# Side-chain swaps in a nanobody against a Gimesia monooxygenase

The starting design is a 116-residue nanobody modelled against a mostly helical face of the antibiotic biosynthesis monooxygenase from Gimesia, with CDR3 reaching a neighbouring strand. All structures and binding outcomes here are computed rather than measured.

Target sequence: MQETRKTPCYAVIFTSTQTDTQQGYTEMAARMQELAQQQPGFIRMESVRSPEGKGITISYWQDLPSIRGWKENPEHQEAQRLGKQKWYRDFTIEIAKIESVSHFPQD

Starting nanobody: EVKLVESGGGLVQPGGSLRLSCAASGSLSSLFYVGWYRQTPGKQRDLVADILGNGSTDYGDSVKGRFTISRDNTKNTVYLQMNSLKPEDTAVYYCYGEDFFGGGYWGQGTQVTVSS

Here is the predicted structure of the unmutated complex.
Amino acid sequence: MQETRKTPCYAVIFTSTQTDTQQGYTEMAARMQELAQQQPGFIRMESVRSPEGKGITISYWQDLPSIRGWKENPEHQEAQRLGKQKWYRDFTIEIAKIESVSHFPQD
Amino acid sequence: EVKLVESGGGLVQPGGSLRLSCAASGSLSSLFYVGWYRQTPGKQRDLVADILGNGSTDYGDSVKGRFTISRDNTKNTVYLQMNSLKPEDTAVYYCYGEDFFGGGYWGQGTQVTVSS
Repeated sequence: MQETRKTPCYAVIFTSTQTDTQQGYTEMAARMQELAQQQPGFIRMESVRSPEGKGITISYWQDLPSIRGWKENPEHQEAQRLGKQKWYRDFTIEIAKIESVSHFPQD
Repeated sequence: EVKLVESGGGLVQPGGSLRLSCAASGSLSSLFYVGWYRQTPGKQRDLVADILGNGSTDYGDSVKGRFTISRDNTKNTVYLQMNSLKPEDTAVYYCYGEDFFGGGYWGQGTQVTVSS
């Protein structure tokens, strides 16, 4: 019997610090979440932000071509431009390959 | 990995022009964002102009109408044409590029000095 292996999942980890200028951020973030859900290869997204403005958003994708497709989306590119211009003081983007997953309390 | 090298800076009189070049070591098409930033002593780097992979451009308020950003994929180069230069344009100009997988690349900068 031939064993079938799943393609590894990938995580895009976006860590940021917000500026004091946040006009329009909530609306754009909601739009980006909606749009990402429509992208080929999108799995899920989780996001948190501290009261001090430090944020972490992790999106999960089937493969690297899917991540590239998301980065090529024109609305996403404009959102990133606005982030650099007004919303983020700094940010870091990391792409990681998920080697294993377990769930508590139940798999 | 992409390396960015700026050139074209120098000394110029007020009202003059310069064209800065940002040459990419890899394919320029691997960058969805390229921006020119400038820094004066004691200040943070400010956006001058940027260009997206789809050709969309944006400009800082102080340079609109005087500066033009463009890209030439056949030469792997992004240009900043700076016209009607003023003393307040004196700064170190940096090229910044961002690829599709989170890589960000800064050049080493080129000095522009506008002085009589």

Numbering is sequential along each chain and follows no antibody scheme. Nanobody Asp50, Leu52, Ser56 and Asp58 surround target Arg81, with Asp50 forming a salt bridge. Target Lys84 pairs with nanobody Glu98 and rests against nanobody Tyr33, while framework Leu47 meets target Gln85. The nanobody's Phe32, Phe100 and Phe101 supply further packing.

Each candidate carries swaps in the nanobody and is compared with the parent, the best design up to that point.

## 1. Phe32→Tyr/Phe100→Ala/Gly103→Gln

Phe32 lies against target Lys71, Gln77 and Gln80, and Phe100 against target Arg68, Lys71 and Glu72; Gly103 has no lasting contact. The swaps are predicted to be neutral, and the parent stays. Tyr32 touches target Lys71 and hydrogen-bonds to Glu72, Ala100 keeps only target Arg68, and Gln103 finds no partner. Nanobody Leu52 also reaches target Gln77, so gains may offset losses.

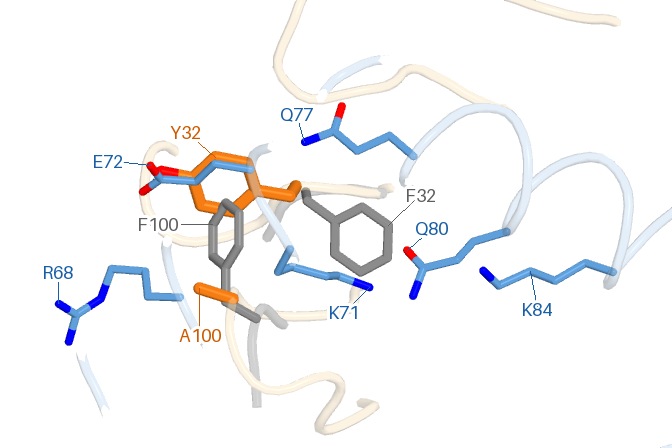
Phe32→Tyr/Phe100→Ala near target Arg68, Lys71 and Glu72, with old side chains gray, new ones orange and target residues blue. These views use one predicted model apiece and draw its polar contacts as dashes; some don't hold up in repeat predictions, and the text doesn't count them.

## 2. Asn54→Lys/Thr57→Asn

Asn54 only grazes target Gln77, and Thr57 target Arg81. The pair is predicted to be strongly deleterious, and the nanobody cannot be placed reliably. Such marginal contacts do not explain the loss.

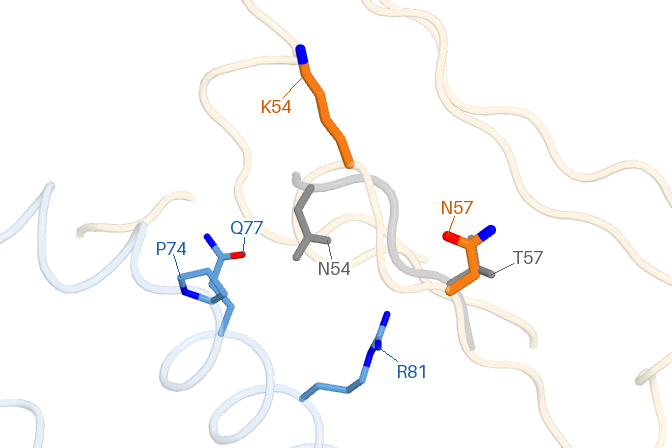
Asn54→Lys/Thr57→Asn overlaid on the parent's pose, near target Pro74, Gln77 and Arg81.

## 3. Asp50→Gly/Tyr96→Val/Phe100→Leu

Asp50 pairs with target Arg81, Tyr96 brushes target Lys84, and Phe100 covers target Arg68, Lys71 and Glu72. A severely deleterious effect is predicted, with no dependable binding mode. Losing the salt bridge is a plausible cause, though it is not isolated.

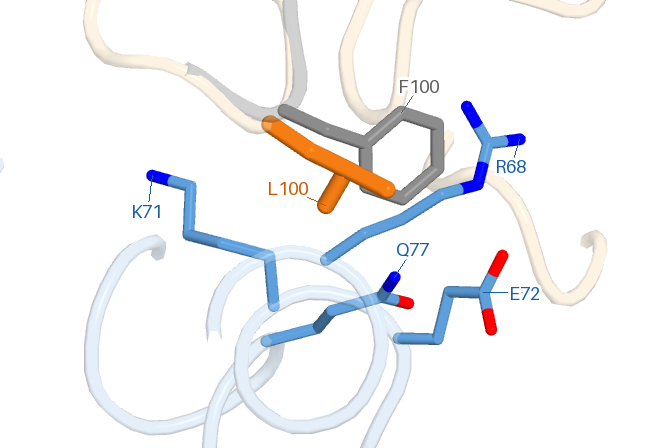
Phe100→Leu overlaid on the parent's pose, near target Arg68, Lys71 and Glu72.

## 4. Leu52→Ser/Phe100→Arg

Leu52 leans on target Arg81, while Phe100 spans target Arg68, Lys71 and Glu72. This combination is predicted to be highly deleterious and leaves the pose uncertain. Serine offers less packing, and arginine may be repelled by the target's nearby positive charges.

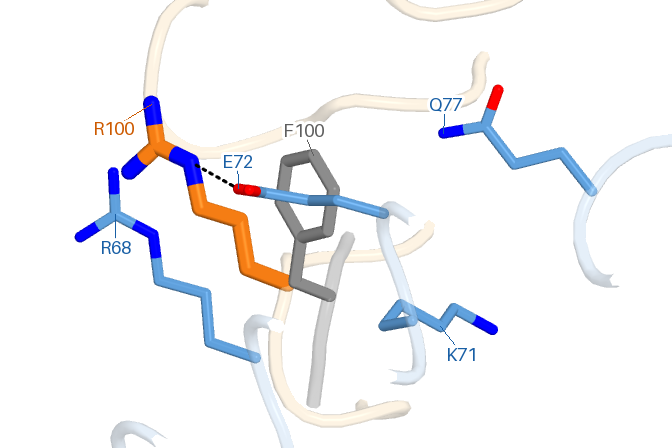
Phe100→Arg with target Arg68, Lys71 and Glu72.

## 5. Gly53→Gln/Phe101→Leu

Gly53 has no regular partner, and Phe101 sits against target Leu64, Arg68 and Ile95. The swaps are predicted to be beneficial, and this candidate becomes the parent. Gln53 reaches target Gln77, and Leu101 settles against target Ile67 and Arg68. The gain may come from the added CDR2 contact, a better fit of leucine in this largely nonpolar patch, or both.

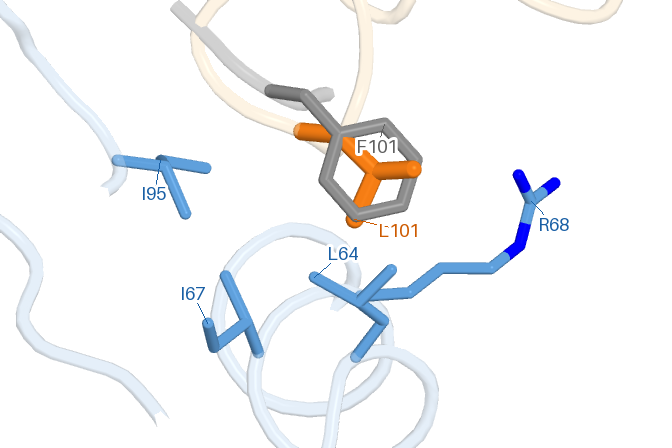
Phe101→Leu among target Leu64, Ile67, Arg68 and Ile95.

## 6. Leu52→Gln/Phe100→Ala/Gly103→Gln

Leu52 touches target Gln77 and Arg81, Phe100 covers target Arg68, Lys71 and Glu72, and Gly103 is unengaged. Predicted to be strongly beneficial, all three swaps are carried forward.

Gln52 keeps leucine's packing and adds a hydrogen bond to the backbone of target Gln77. Gln103 bonds to the backbone of target Ile93 and lies against Ile95. Ala100 retains only target Arg68, while nanobody Phe32 trades target Gln77 and Gln80 for Glu72, and nanobody Asp58 leaves target Arg81. The backbone bonds probably help by anchoring two loops to relatively rigid partners. Ala100 and Gln103 also appear in neutral candidate 1, so the gain seems to need Gln52 or the different surrounding residues.

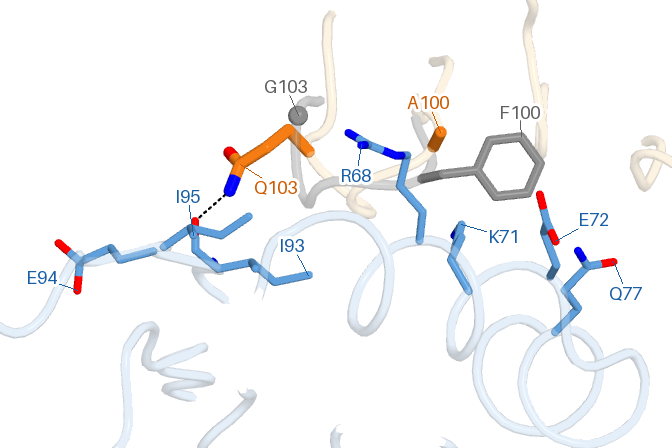
Phe100→Ala/Gly103→Gln near target Arg68, Lys71, Ile93 and Ile95.

## 7. Tyr33→Trp/Asp58→Glu

Tyr33 rests on target Lys84, and Asp58 hydrogen-bonds to target Gln85. The predicted effect is strongly deleterious, and no trustworthy complex emerges. Both swaps keep the chemistry but add size, which suggests that space is tight at one or both sites.

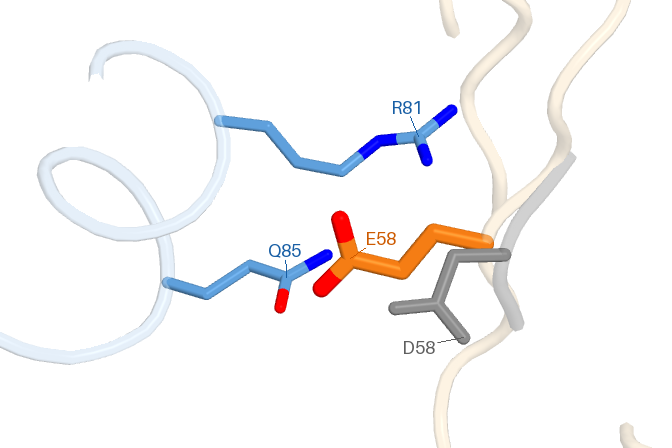
Asp58→Glu overlaid on the parent's pose, beside target Arg81 and Gln85.

## 8. Ile51→Gln/Thr57→Trp

Both original residues make only glancing contact with target Arg81. Replacing them is predicted to be severely deleterious, with no settled placement. The contacts do not account for this, although the swaps might disturb the shape of CDR2.

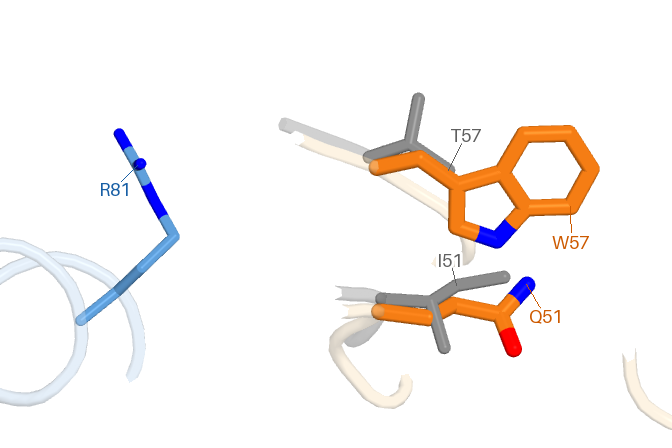
Ile51→Gln/Thr57→Trp with target Arg81.

## 9. Phe32→Tyr/Ala100→Tyr

Phe32 contacts target Lys71 and Glu72, and Ala100 target Arg68. The two tyrosines are predicted to be highly deleterious. Tyr100 covers all three of those residues, while Tyr32 shifts to hydrogen-bond with target Gln80 and Lys84. Nanobody Gln53 and Gln103 lose their bonds to target Gln77 and Ile93, respectively, suggesting that the added bulk displaces neighbouring anchors.

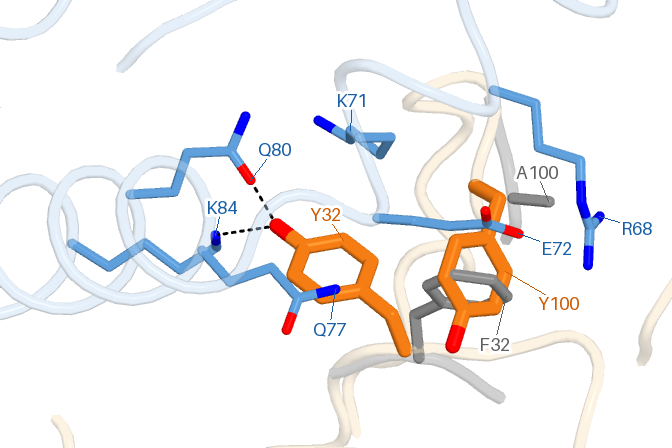
Phe32→Tyr/Ala100→Tyr near target Arg68, Lys71, Gln80 and Lys84.

## 10. Tyr33→Arg/Leu101→Gly

Tyr33 meets target Lys84, and Leu101 nestles among target Leu64, Ile67, Arg68 and Ile95. The change is predicted to be strongly deleterious, leaving the interface undefined. Arginine may repel the lysine, and glycine has no side chain to cover the nonpolar patch.

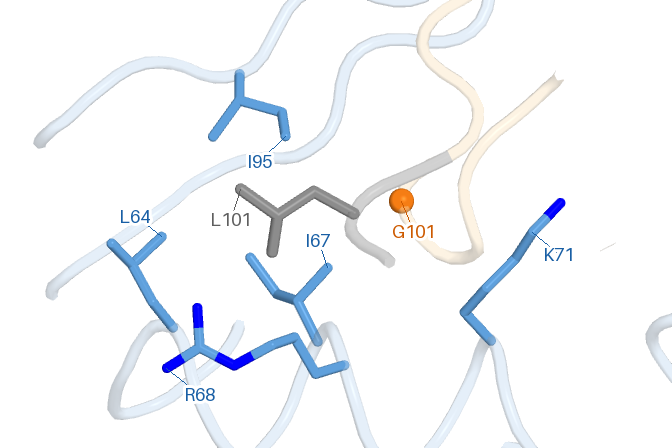
Leu101→Gly overlaid on the parent's pose, near target Leu64, Ile67, Arg68 and Ile95.

## 11. Tyr96→Phe/Gly102→Asp

Tyr96 lies against target Lys84, while Gly102 skims target Lys71 and Ile93. A beneficial effect is predicted, making this candidate the parent. Phe96 preserves the lysine contact without the hydroxyl. Asp102 fits against target Lys71 and Ile93, forming a salt bridge with Lys71 and a hydrogen bond to target Gln80. Adding an acid to this basic surface is the likelier explanation, though Phe96 may contribute.

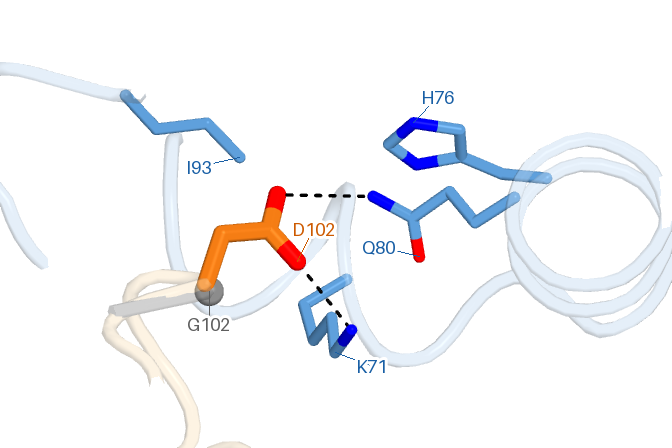
Gly102→Asp among target Lys71, His76, Gln80 and Ile93.

## 12. Leu31→Phe/Ala100→Phe/Leu101→Phe

Leu31 has no persistent contact, Ala100 touches target Arg68, and Leu101 meets target Ile67, Arg68 and Ile95. The three rings are predicted to be severely deleterious, and no credible pose results. Crowding around CDR3 is one possible reason.

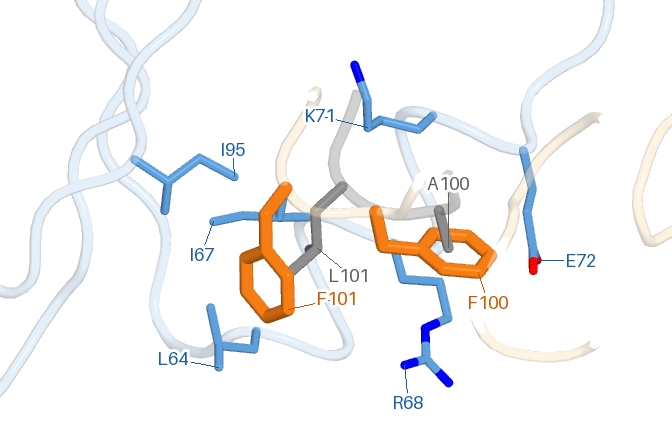
Ala100→Phe/Leu101→Phe with target Ile67, Arg68, Lys71 and Ile95.

## 13. Leu101→Phe/Asp102→Gly/Gln103→Pro

Leu101 contacts target Ile67, Arg68 and Ile95; Asp102 engages target Lys71, Gln80 and Ile93; Gln103 bonds to the backbone of target Ile93. Rewriting this stretch is predicted to be strongly deleterious. Phe101 touches only target Leu64 and Ile95, Gly102 and Pro103 disengage, and nanobody Gln53 loses its bond to target Gln77. The missing polar interactions probably matter, since neither glycine nor proline has a side chain that can make them.

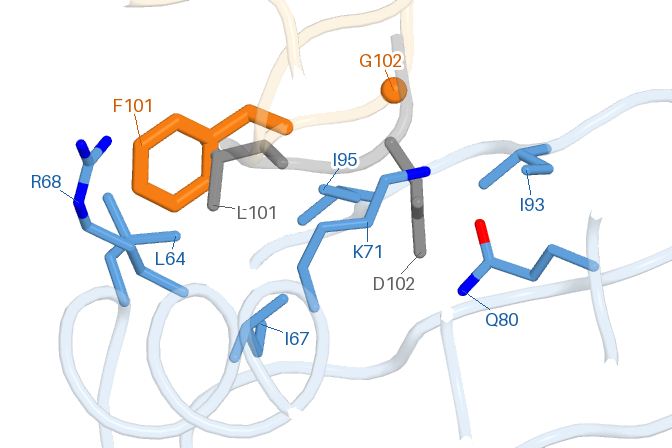
Leu101→Phe/Asp102→Gly near target Leu64, Lys71, Gln80 and Ile95.

## 14. Gln52→Leu/Ala100→Phe/Leu101→Phe

Gln52 bonds to the backbone of target Gln77 and touches Arg81; Ala100 and Leu101 share target Arg68, with Leu101 also on target Ile67 and Ile95. Restoring the starting residues is predicted to be highly deleterious. Phe100 adds target Lys71 and Glu72, and Phe101 adds target Leu64, but nanobody positions 52 and 103 lose their bonds to the target backbone. Broader packing apparently cannot replace them.

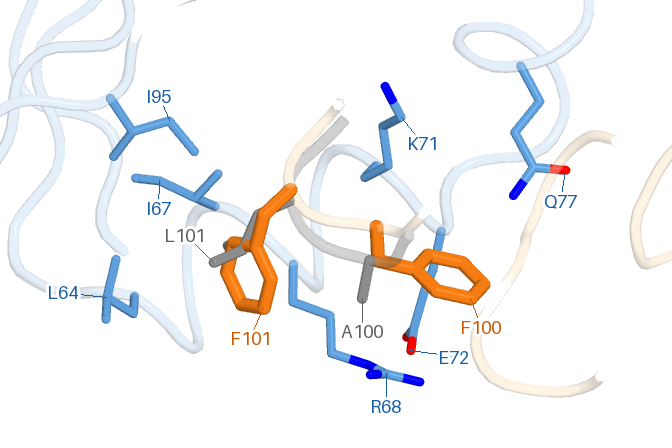
Ala100→Phe/Leu101→Phe near target Leu64, Arg68, Lys71 and Glu72.

## 15. Tyr33→Phe/Glu98→Tyr

Tyr33 flanks target Lys84, and Glu98 forms salt bridges with target Lys71 and Lys84. The prediction is strongly deleterious, with the nanobody's position unresolved. Removing an acid shared by two lysines is a likely cause, although the lost hydroxyl may also matter.

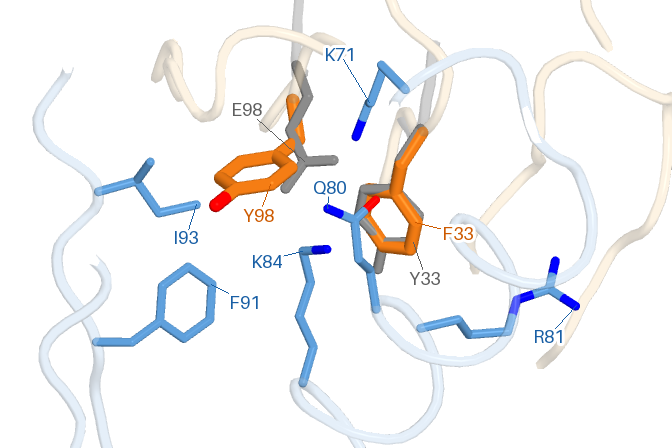
Tyr33→Phe/Glu98→Tyr overlaid on the parent's pose, near target Lys71, Gln80 and Lys84.

## 16. Gln53→Gly/Asp102→Gly

Gln53 hydrogen-bonds to target Glu72 and Gln77, and Asp102 holds target Lys71, Gln80 and Ile93. Returning both to glycine is predicted to be severely deleterious. Only a faint contact between Gly102 and target Ile93 remains at these positions. Because Leu101 and Phe96 stay in the nanobody, the result supports a contribution from at least one of the two polar side chains.

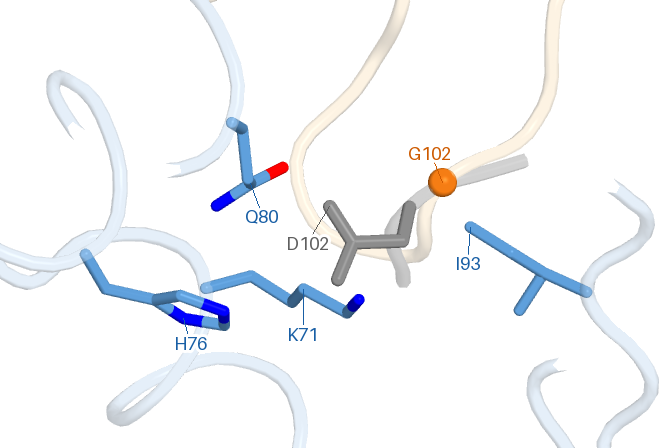
Asp102→Gly beside target Lys71, His76, Gln80 and Ile93.

## 17. Tyr33→Gln/Gln53→Leu/Ala100→Leu

Tyr33 contacts target Lys84, Gln53 bonds to target Glu72 and Gln77, and Ala100 abuts target Arg68. Together the swaps are predicted to be highly deleterious, yielding no reliable arrangement. The lost ring, the lost hydrogen bonds or the added bulk could each be responsible.

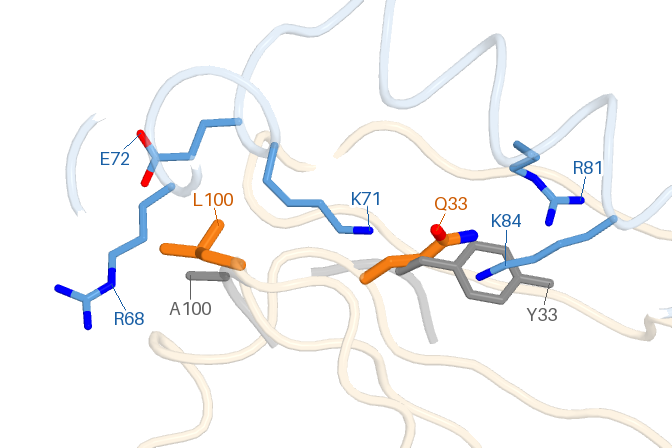
Tyr33→Gln/Ala100→Leu with target Arg68, Lys71 and Lys84.

## 18. Phe32→Tyr/Ala100→Phe

Phe32 lies on target Lys71 and Glu72, and Ala100 on target Arg68. A strongly deleterious effect is predicted. Phe100 spreads over all three, and Tyr32 hydrogen-bonds to target Lys71, Gln80 and Lys84. However, nanobody Gln53, Asp102 and Gln103 lose their respective bonds to target Gln77, Gln80 and Ile93. As in candidate 9, the new contacts seem to displace more useful ones.

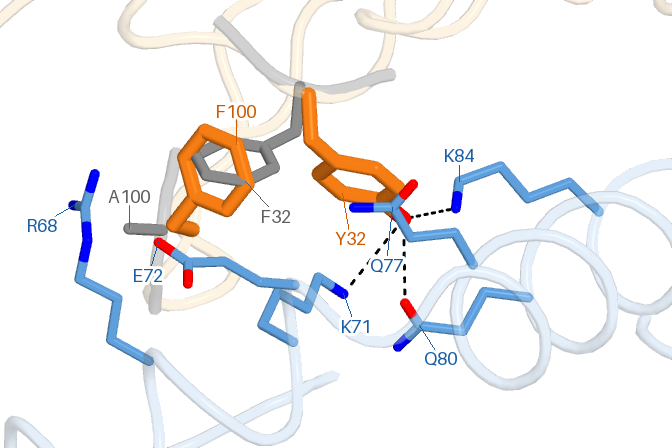
Phe32→Tyr/Ala100→Phe near target Arg68, Lys71, Gln80 and Lys84.

## 19. Ile51→Arg/Ser56→Val

Ile51 scarcely meets target Arg81, whereas Ser56 hydrogen-bonds to it through both backbone and side chain. The pair is predicted to be severely deleterious. Neither new residue holds a contact, nanobody Asp50 loses its salt bridge to target Arg81, and nanobody Gln52 and Gln53 lose their bonds to target Gln77. The missing hydroxyl or the added positive charge may unsettle the whole CDR2 network.

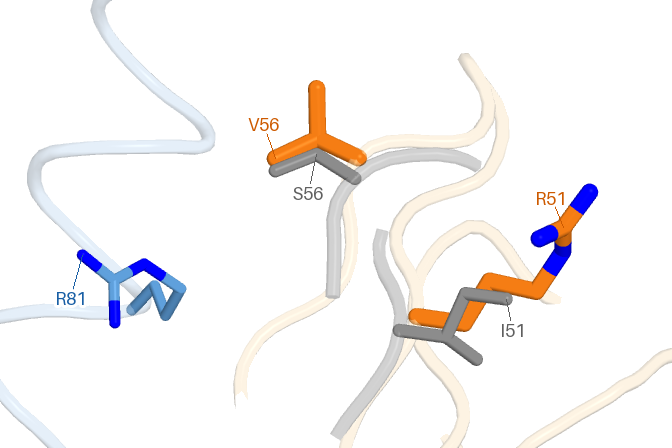
Ile51→Arg/Ser56→Val beside target Arg81.

## The best design and what the target favors

Candidate 11 is the best design, with predicted binding far better than that of the starting nanobody. It carries Leu52→Gln/Gly53→Gln/Tyr96→Phe/Phe100→Ala/Phe101→Leu/Gly102→Asp/Gly103→Gln, and its interface is modelled with confidence.

Final nanobody: EVKLVESGGGLVQPGGSLRLSCAASGSLSSLFYVGWYRQTPGKQRDLVADIQQNGSTDYGDSVKGRFTISRDNTKNTVYLQMNSLKPEDTAVYYCFGEDALDQGYWGQGTQVTVSS

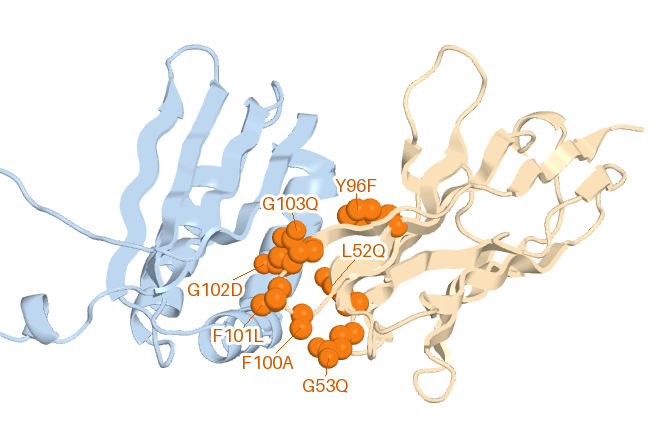
The final complex, with the target pale blue, the nanobody pale orange and side chains that differ from the start as orange spheres.

Because the swaps come in groups, preferences at single positions are inferences. The predictions favor acids facing the target's basic residues: nanobody Asp50 at target Arg81, Glu98 between target Lys71 and Lys84, and Asp102 at target Lys71. They also favor glutamines at nanobody positions 52 and 103 to reach the target backbone, and at 53 to bond with target Glu72 and Gln77. The nanobody's short, polar Ser56 and Asp58 complete the network at target Arg81 and Gln85.

For packing, the favored nanobody has Phe32 on target Lys71 and Glu72, Tyr33 and Phe96 on target Lys84, a small alanine at 100, and leucine at 101 against target Ile67 and Ile95. Once these are in place, the predictions argue against bulk at 100, especially alongside Tyr32. They also disfavor added positive charge, removal of the acids and disturbance of CDR2, even at positions that hardly contact the target.